# A nanobody against a Paenibacillus DUF6527 family protein

The starting design was a 113-residue nanobody modeled against a DUF6527 family protein from an unclassified Paenibacillus. All structures and binding effects described here were computed; none was measured.

Target sequence: MILHPIEWSAGEKAWRFFCPGCKQFHPIVEGQWQFNGDMERPTFSPSLLVGAGTNEVCHSFIVDGKIQYLSDCFHELAGSTVDMPHSERKGMK

Starting nanobody: DVQLQASGGGSVQAGGSLRLSCVASQNIDIFDSMGWYRQVPGSQRERVALIEVDGTKYAGSVEGRFTISRDNAKNSIYLQMNNLKPEDSAVYYCRALLYRDYWGQGTQVTVSS

Modelled complex:
């Protein structure tokens, strides 16, 4: 699966996807982001910013099933575009 | 909704040990990532240790000296800090990731020469 549901009962749909740059899952909340509804080729707007206020920032656009990393990402995929990977959701090891 | 309470900080001489605790208001199985960051005044928060789906990660400066662990029954994670150095002095924050980042209030660690 590309998008995995987050089981949250606050009245908002939320998803998680695997970020190959951070090598961890990132969340997206539909009520705060617009979602095109396409589970195979997701688009969310606006941009996604993870790790704000830390030394490990990941900043991206999710467009048509791809992650478009901005240049301010801390990891090696900064400035590149990659396909969103298929993954299995597992709990923390 | 999610609340994190960090504790266990204090003052210790170089070479000493401390154990930090972070208690979550919910089962920690729901989180994608949980761990510790630290901050000195004037700097950004720095990753110290994380538990993630693929295992644990440590900052290079603490690897071999610090150990992160969890106890699901107590909704808690811990940071065992051994062979402490003055440069480890900081406010330590517990962090958990679900649909957003959740942060604890922090606990002060002070290591004197």

Residues are numbered sequentially along each chain, not by an antibody scheme. In the binder's CDR1, D32 formed salt bridges with target R16 and R89, while F31 and M34 lay against target M92. In CDR2, E52 met target Q24, and V53 nestled against target F25, K90 and G91. CDR3 placed L97 on target P27 and Y99 on target W8 and V29. The framework also took part: Y37, Q44, R45 and W103 gathered around target T54, and R47 paired with target E56.

## Step 1: D54T

The modeled complex suggested that D54T, in the binder's CDR2, tightened binding relative to the starting design. Aspartate had only grazed target F18 and K23, whereas threonine rested on F18 and hydrogen-bonded to the K23 backbone. A neutral side chain probably suited this aromatic neighborhood better than a carboxylate. The variant became the current lead.

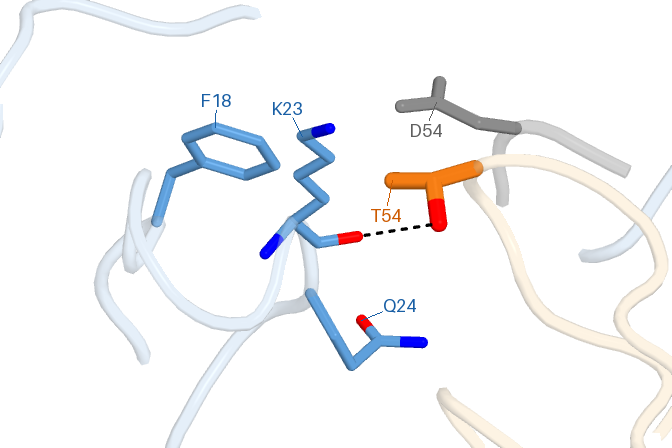
D54T beside target F18, K23 and Q24, with the old side chain in gray, the new one in orange and target residues in blue. These views use one predicted model apiece and draw its polar contacts as dashes; the description keeps to bonds found in a majority of the models.

## Step 2: E52W and T54D

E52W was combined with the reversion T54D, and the predicted outcome was a steep decline in binding. Binder E52 had hydrogen-bonded to target Q24, and binder T54 to the backbone of target K23. The variant could not be placed reliably and was dropped; indole bulk may have compounded the loss of threonine.

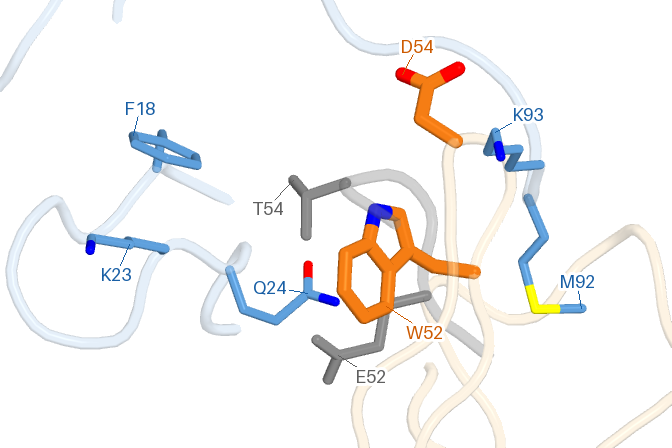
E52W and T54D overlaid on the earlier pose, near target F18, K23, Q24 and M92.

## Step 3: L97W

L97W likely disfavored complex formation, and strongly. The CDR3 leucine had rested on the ring of target P27, while tryptophan yielded no dependable arrangement. The site may have had too little room for an indole, and leucine stayed.

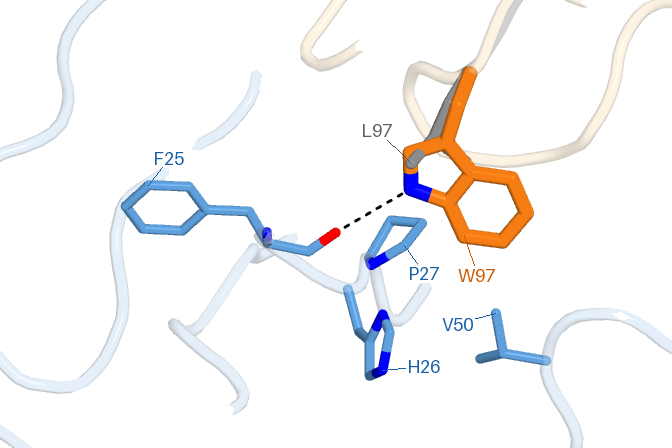
L97W with target F25, H26, P27 and V50.

## Step 4: G55R and L97F

With G55R and L97F, the binder was expected to bind far worse than the current lead. Binder G55 had made no lasting target contact, whereas L97 had covered target P27. No clear binding mode emerged, and this step alone could not apportion the damage. Neither mutation was kept.

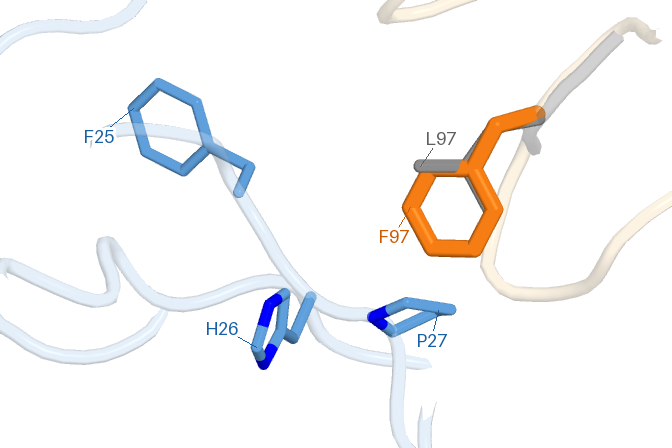
L97F overlaid on the earlier pose, beside target F25, H26 and P27.

## Step 5: V53I and G55L

V53I with G55L was predicted to leave the binder much less able to bind. Valine had fitted among target F25, K90, G91 and M92, but the variant's placement was uncertain. Isoleucine may have overfilled that space, or CDR2 may have needed glycine's backbone freedom. The current lead stood.

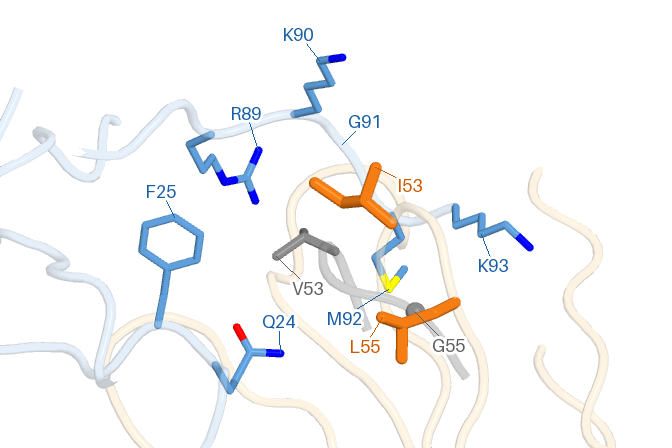
V53I and G55L overlaid on the earlier pose, with target Q24, F25 and R89 through K93.

## Step 6: D32W and K57I

In the variant carrying D32W and K57I, the computed interaction was greatly weakened. The mutations removed both the carboxylate that paired with target R16 and R89 and the amine that bonded to the backbone of target C22. Losing these polar links plausibly explained why no convincing complex formed, and the pair was discarded.

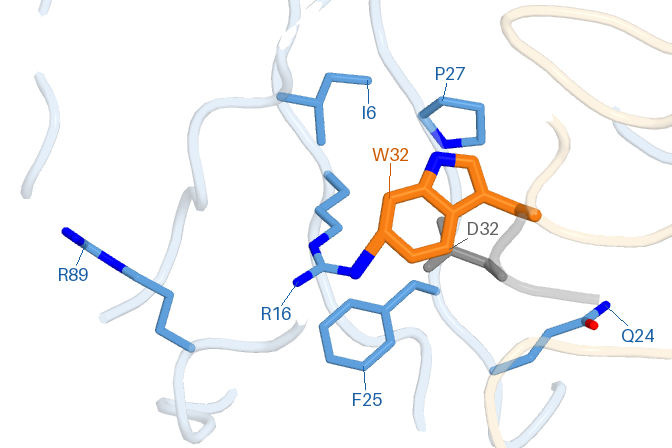
D32W among target R16, Q24, F25 and R89.

## Step 7: D29S and E52D

Modeling suggested that D29S with E52D loosened binding. Binder position 29 was marginal to the interface before and after. The shorter D52 only brushed target Q24, to which glutamate had hydrogen-bonded, and some framework contacts with target T54 and N55 also lapsed. Reduced reach was a plausible cause, though not isolated. Both mutations were set aside.

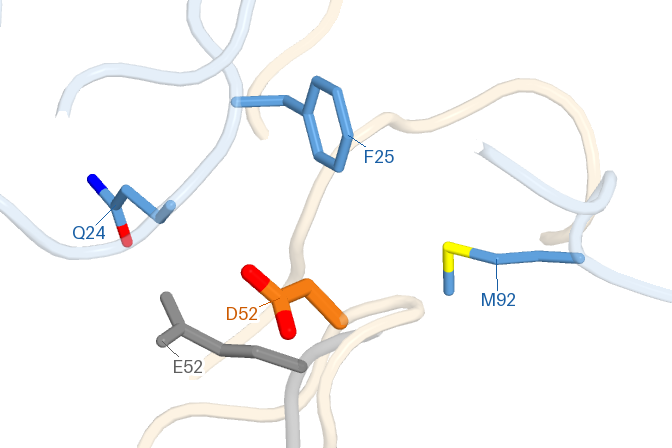
E52D near target Q24, F25 and M92.

## Step 8: L97F

L97F was made alone, and predicted binding fell sharply. Leucine's contact with target P27 gave way to an unresolved complex, so this mutation could account for step 4 without G55R. Both aromatic replacements pointed to a site suited to a smaller aliphatic group, and leucine was retained.

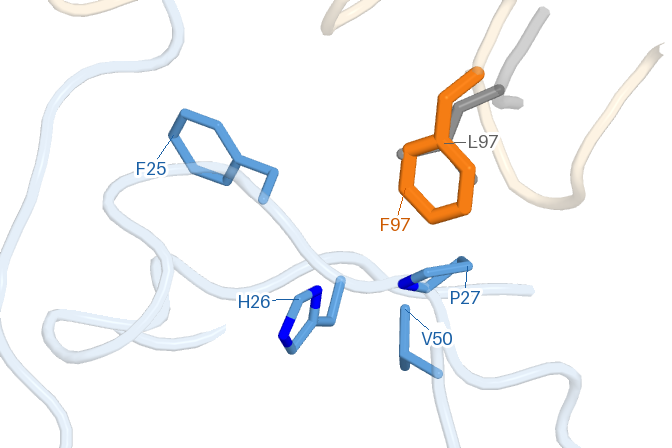
L97F with target F25, H26, P27 and V50.

## Step 9: L97E and L98N

L97E with L98N likely made complex formation much less favorable. In the current lead, these leucines covered nonpolar target surface, L97 at P27 and L98 at I6 and W8. The variant had no trustworthy pose and was dropped. Polar groups would presumably shed water here with little in return.

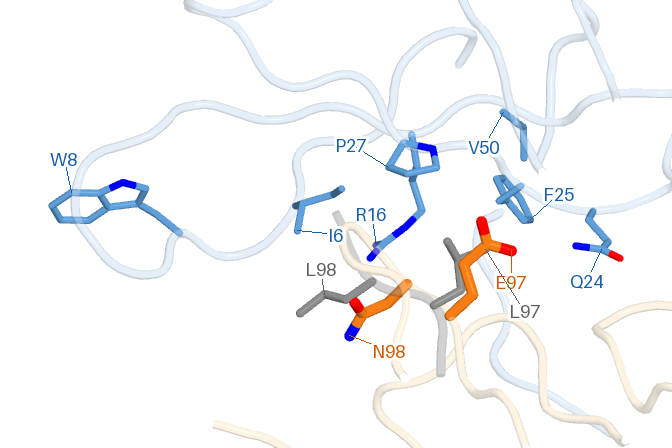
L97E and L98N with target residues including I6, W8 and P27.

## Step 10: D29S and S33D

Given D29S and S33D in CDR1, the binder was expected to bind far worse. D29 had only skimmed target R89, and S33 target Q24 and M92. Such light contacts did not explain the loss, and the variant's position was too uncertain to interpret. The current lead was unchanged.

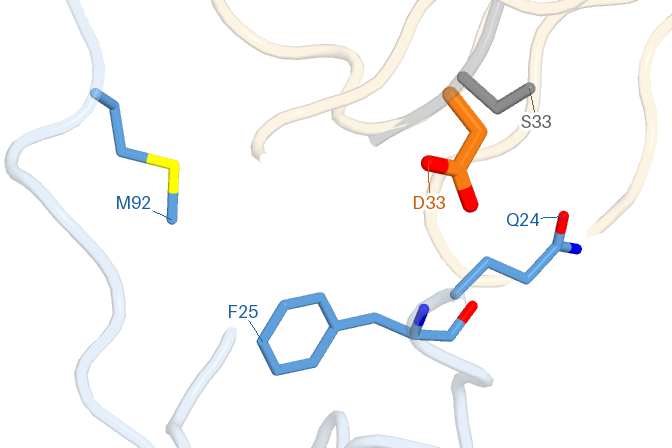
S33D beside target Q24, F25 and M92.

## Step 11: T54D and L98G

T54D with L98G was predicted to leave the binder less able to bind. Threonine had engaged target F18 and K23, and leucine target I6 and W8. No reliable geometry emerged, but reversing step 1 and deleting a hydrophobic side chain could each have contributed. Neither was carried forward.

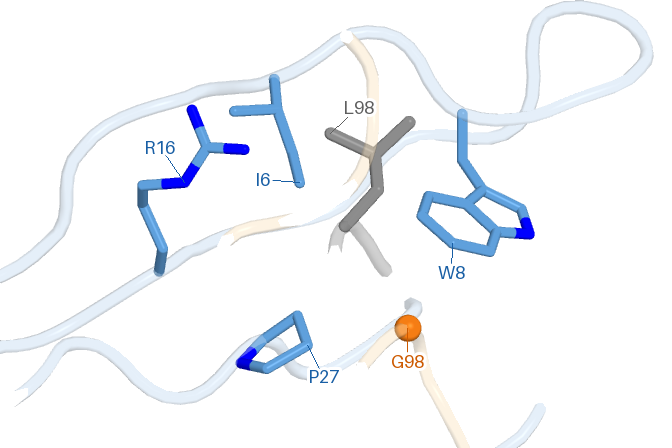
L98G near target I6, W8, R16 and P27.

## Step 12: E52Y and V53D

In the E52Y and V53D variant, the modeled interaction was severely weakened. Glutamate's bond to target Q24 and valine's fit against target F25 and M92 gave way to an ill-defined complex. A bulky ring, a charge in nonpolar surroundings, or both may have been responsible. The variant was rejected.

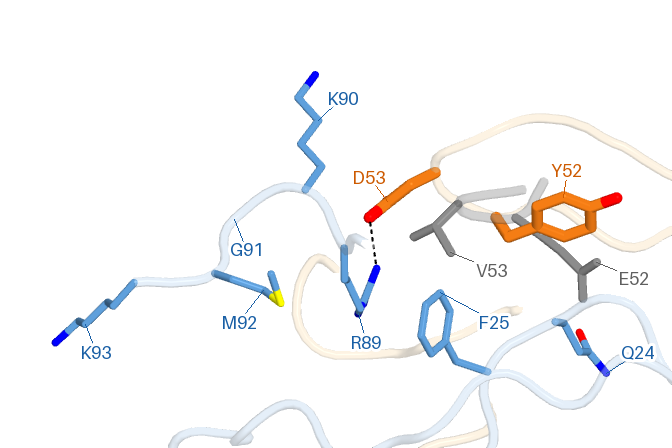
E52Y and V53D with target Q24, F25 and R89 through K93.

## Step 13: S33N and Y102L

The modeled complex suggested that S33N with Y102L left binding about the same. Binder N33 turned a faint contact with target Q24 into a hydrogen bond, while position 102 lost its light touch on target W8. Elsewhere, gains such as binder D32 against target F25 may have offset losses such as binder V53 against target K90. The current lead was kept.

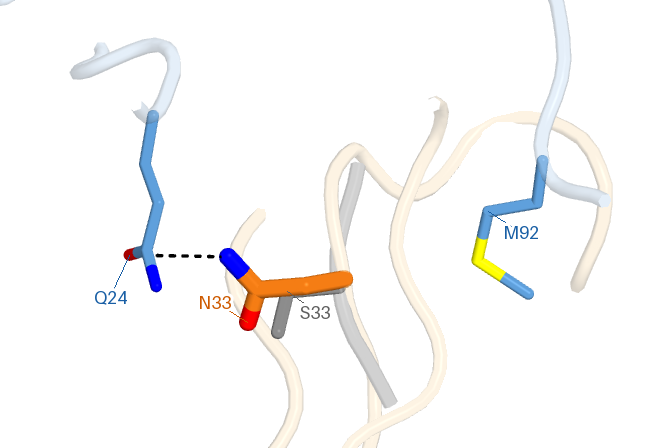
S33N beside target Q24 and M92.

## Step 14: Y99P

Y99P was introduced into CDR3, and the predicted outcome was a decline. Proline still lay against target W8 and V29, as tyrosine had, but binder V53 lost contact with target K90 and G91. The constrained backbone may have shifted how the nanobody sat. Proline was not adopted.

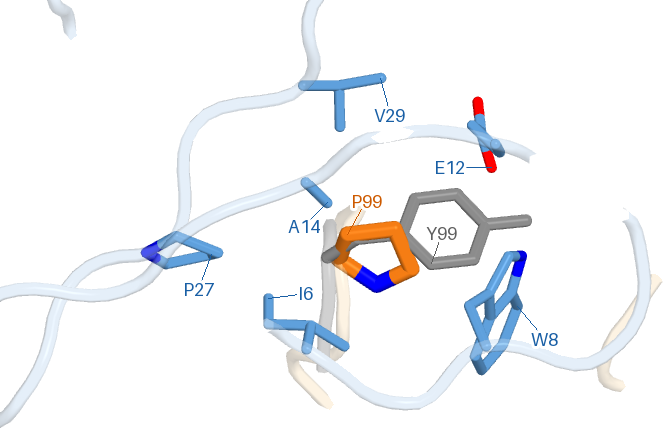
Y99P with target residues including W8, P27 and V29.

## Step 15: V53A and R100F

V53A with R100F likely disfavored complex formation to a large degree. Alanine trimmed the side chain seated between target F25 and the K90 to M92 segment, while phenylalanine replaced an arginine that scarcely reached target P27. No credible pose remained, and either mutation could have been the cause. Both were dropped.

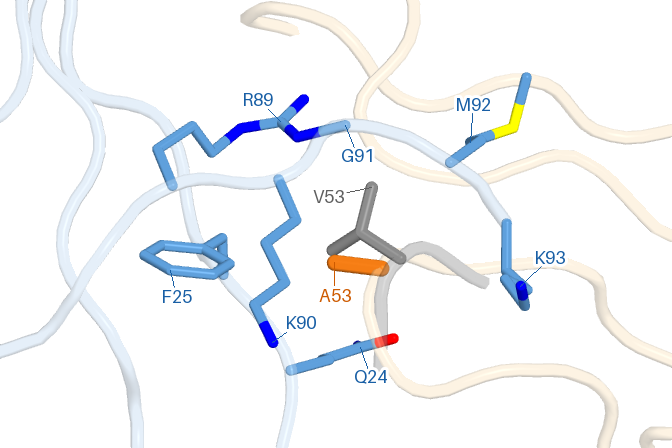
V53A with target Q24, F25 and R89 through K93.

## Step 16: E52F

With E52F alone, the binder was expected to bind far worse. Phenylalanine could not supply glutamate's hydrogen bond to target Q24, and the complex was left undetermined. Here an aromatic ring at binder position 52 was damaging by itself, in keeping with steps 2 and 12. The current lead stood.

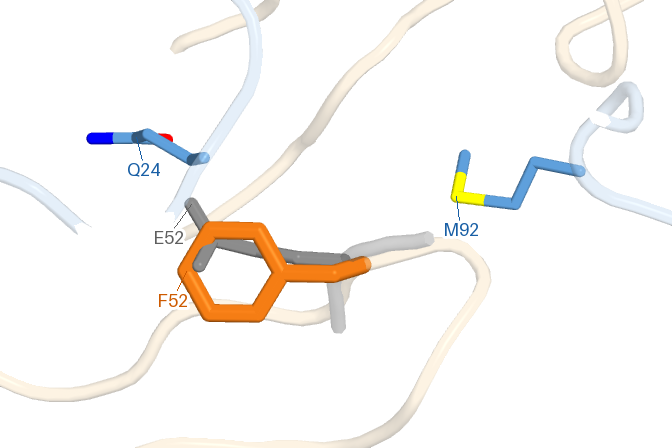
E52F beside target Q24 and M92.

## Step 17: D32E

D32E was predicted to leave the binder far less able to bind. Aspartate had bridged target R16 and R89 while its backbone bonded to target Q24. Glutamate kept the charge yet gave no secure placement, suggesting that the carboxylate's exact position mattered. Aspartate was retained.

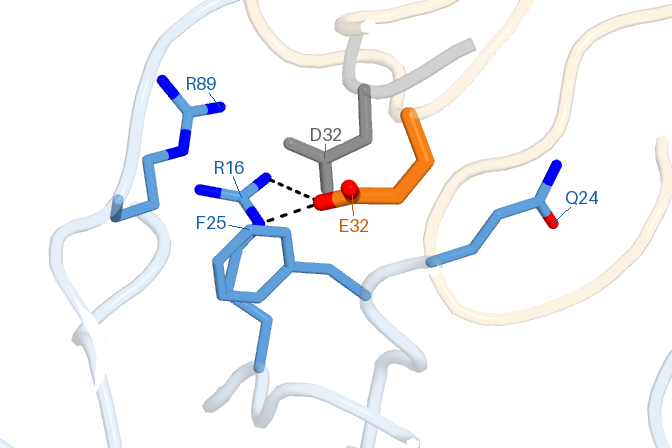
D32E among target R16, Q24, F25 and R89.

## Step 18: T54S and D101E

In the variant carrying T54S and D101E, the computed interaction was greatly strengthened. Serine gave up threonine's packing against target F18 but kept the bond to the K23 backbone. Binder D101 had hardly reached target G51, whereas the longer glutamate hydrogen-bonded to its backbone and lay against target V50.

Binder F31 and M34 also gained contact with target M92, although V53 lost target K90 and M92, and K57 lost its bond to target C22. Glutamate's reach offered a plausible explanation, but neither mutation was tested alone. Both passed into the new lead.

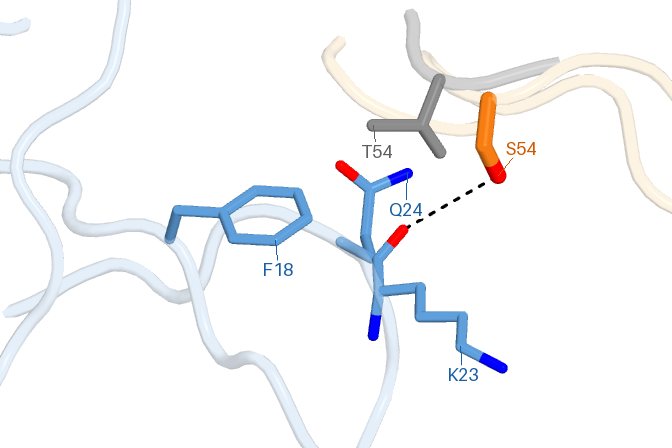
T54S beside target F18, K23 and Q24.

## Step 19: E52Q and Y99I

The modeled complex suggested that E52Q with Y99I tightened binding over the lead from step 18. Glutamine preserved that lead's backbone hydrogen bond with target K93 and added packing against target Q24. Binder position 99 exchanged target S9 and V29 for I6 and W8, a hydrophobic pair well suited to isoleucine. Binder V2 also reached target W8, while F31 left target M92. The mutations' contributions could not be separated, and both were kept.

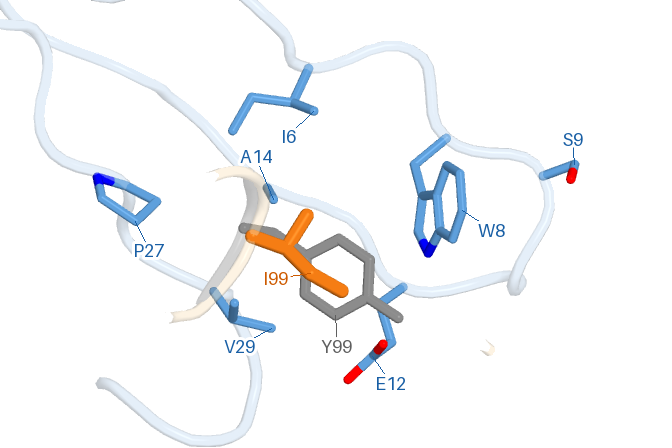
Y99I with target residues including I6, W8, S9 and V29.

## The design carrying E52Q, D54S, Y99I and D101E

The variant from step 19 was the best overall, with a confidently modeled interface and far better predicted binding than the starting design.

Final nanobody: DVQLQASGGGSVQAGGSLRLSCVASQNIDIFDSMGWYRQVPGSQRERVALIQVSGTKYAGSVEGRFTISRDNAKNSIYLQMNNLKPEDSAVYYCRALLIREYWGQGTQVTVSS

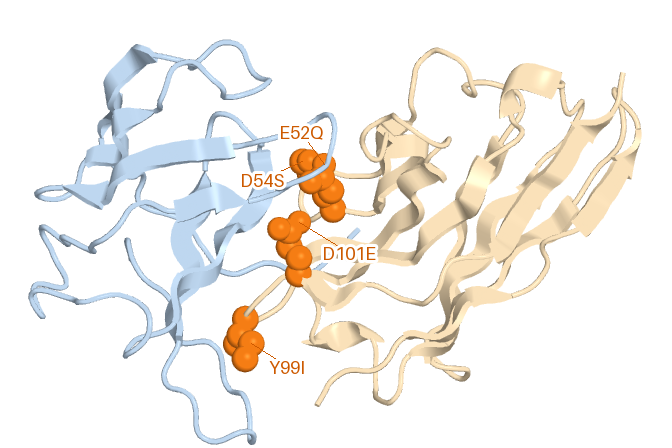
The whole final complex, with the target in pale blue, the binder in pale orange and side chains that differ from the start as orange spheres.

## What this target wants from a binder

The predictions favored aspartate at binder position 32, between target R16 and R89; even glutamate was a poor substitute. In CDR2 they favored glutamine or glutamate at 52 beside target Q24, valine at 53 against target F25, and a small hydroxyl side chain at 54 to bond with the backbone of target K23. Replacements for binder V53 and G55 all fared badly, though always alongside another mutation.

In CDR3 the models favored aliphatic side chains: leucine at 97 on target P27, and leucine at 98 and isoleucine at 99 on target I6 and W8. Next to these, in the best design, binder R100 paired with target E12 and E101 reached the backbone of target G51. Framework residues Y37, Q44 through R47 and W103 held the target loop from G53 to E56, while binder M34, I51 and R70 met target M92. These framework and M92 contact positions were never varied.

The predictions argued against aromatic rings at binder positions 52 and 97, aspartate at 54, proline at 99, and making both CDR3 leucines polar. They favored keeping the central salt bridges and aliphatic packing intact while adjusting the length and charge of the side chains around them.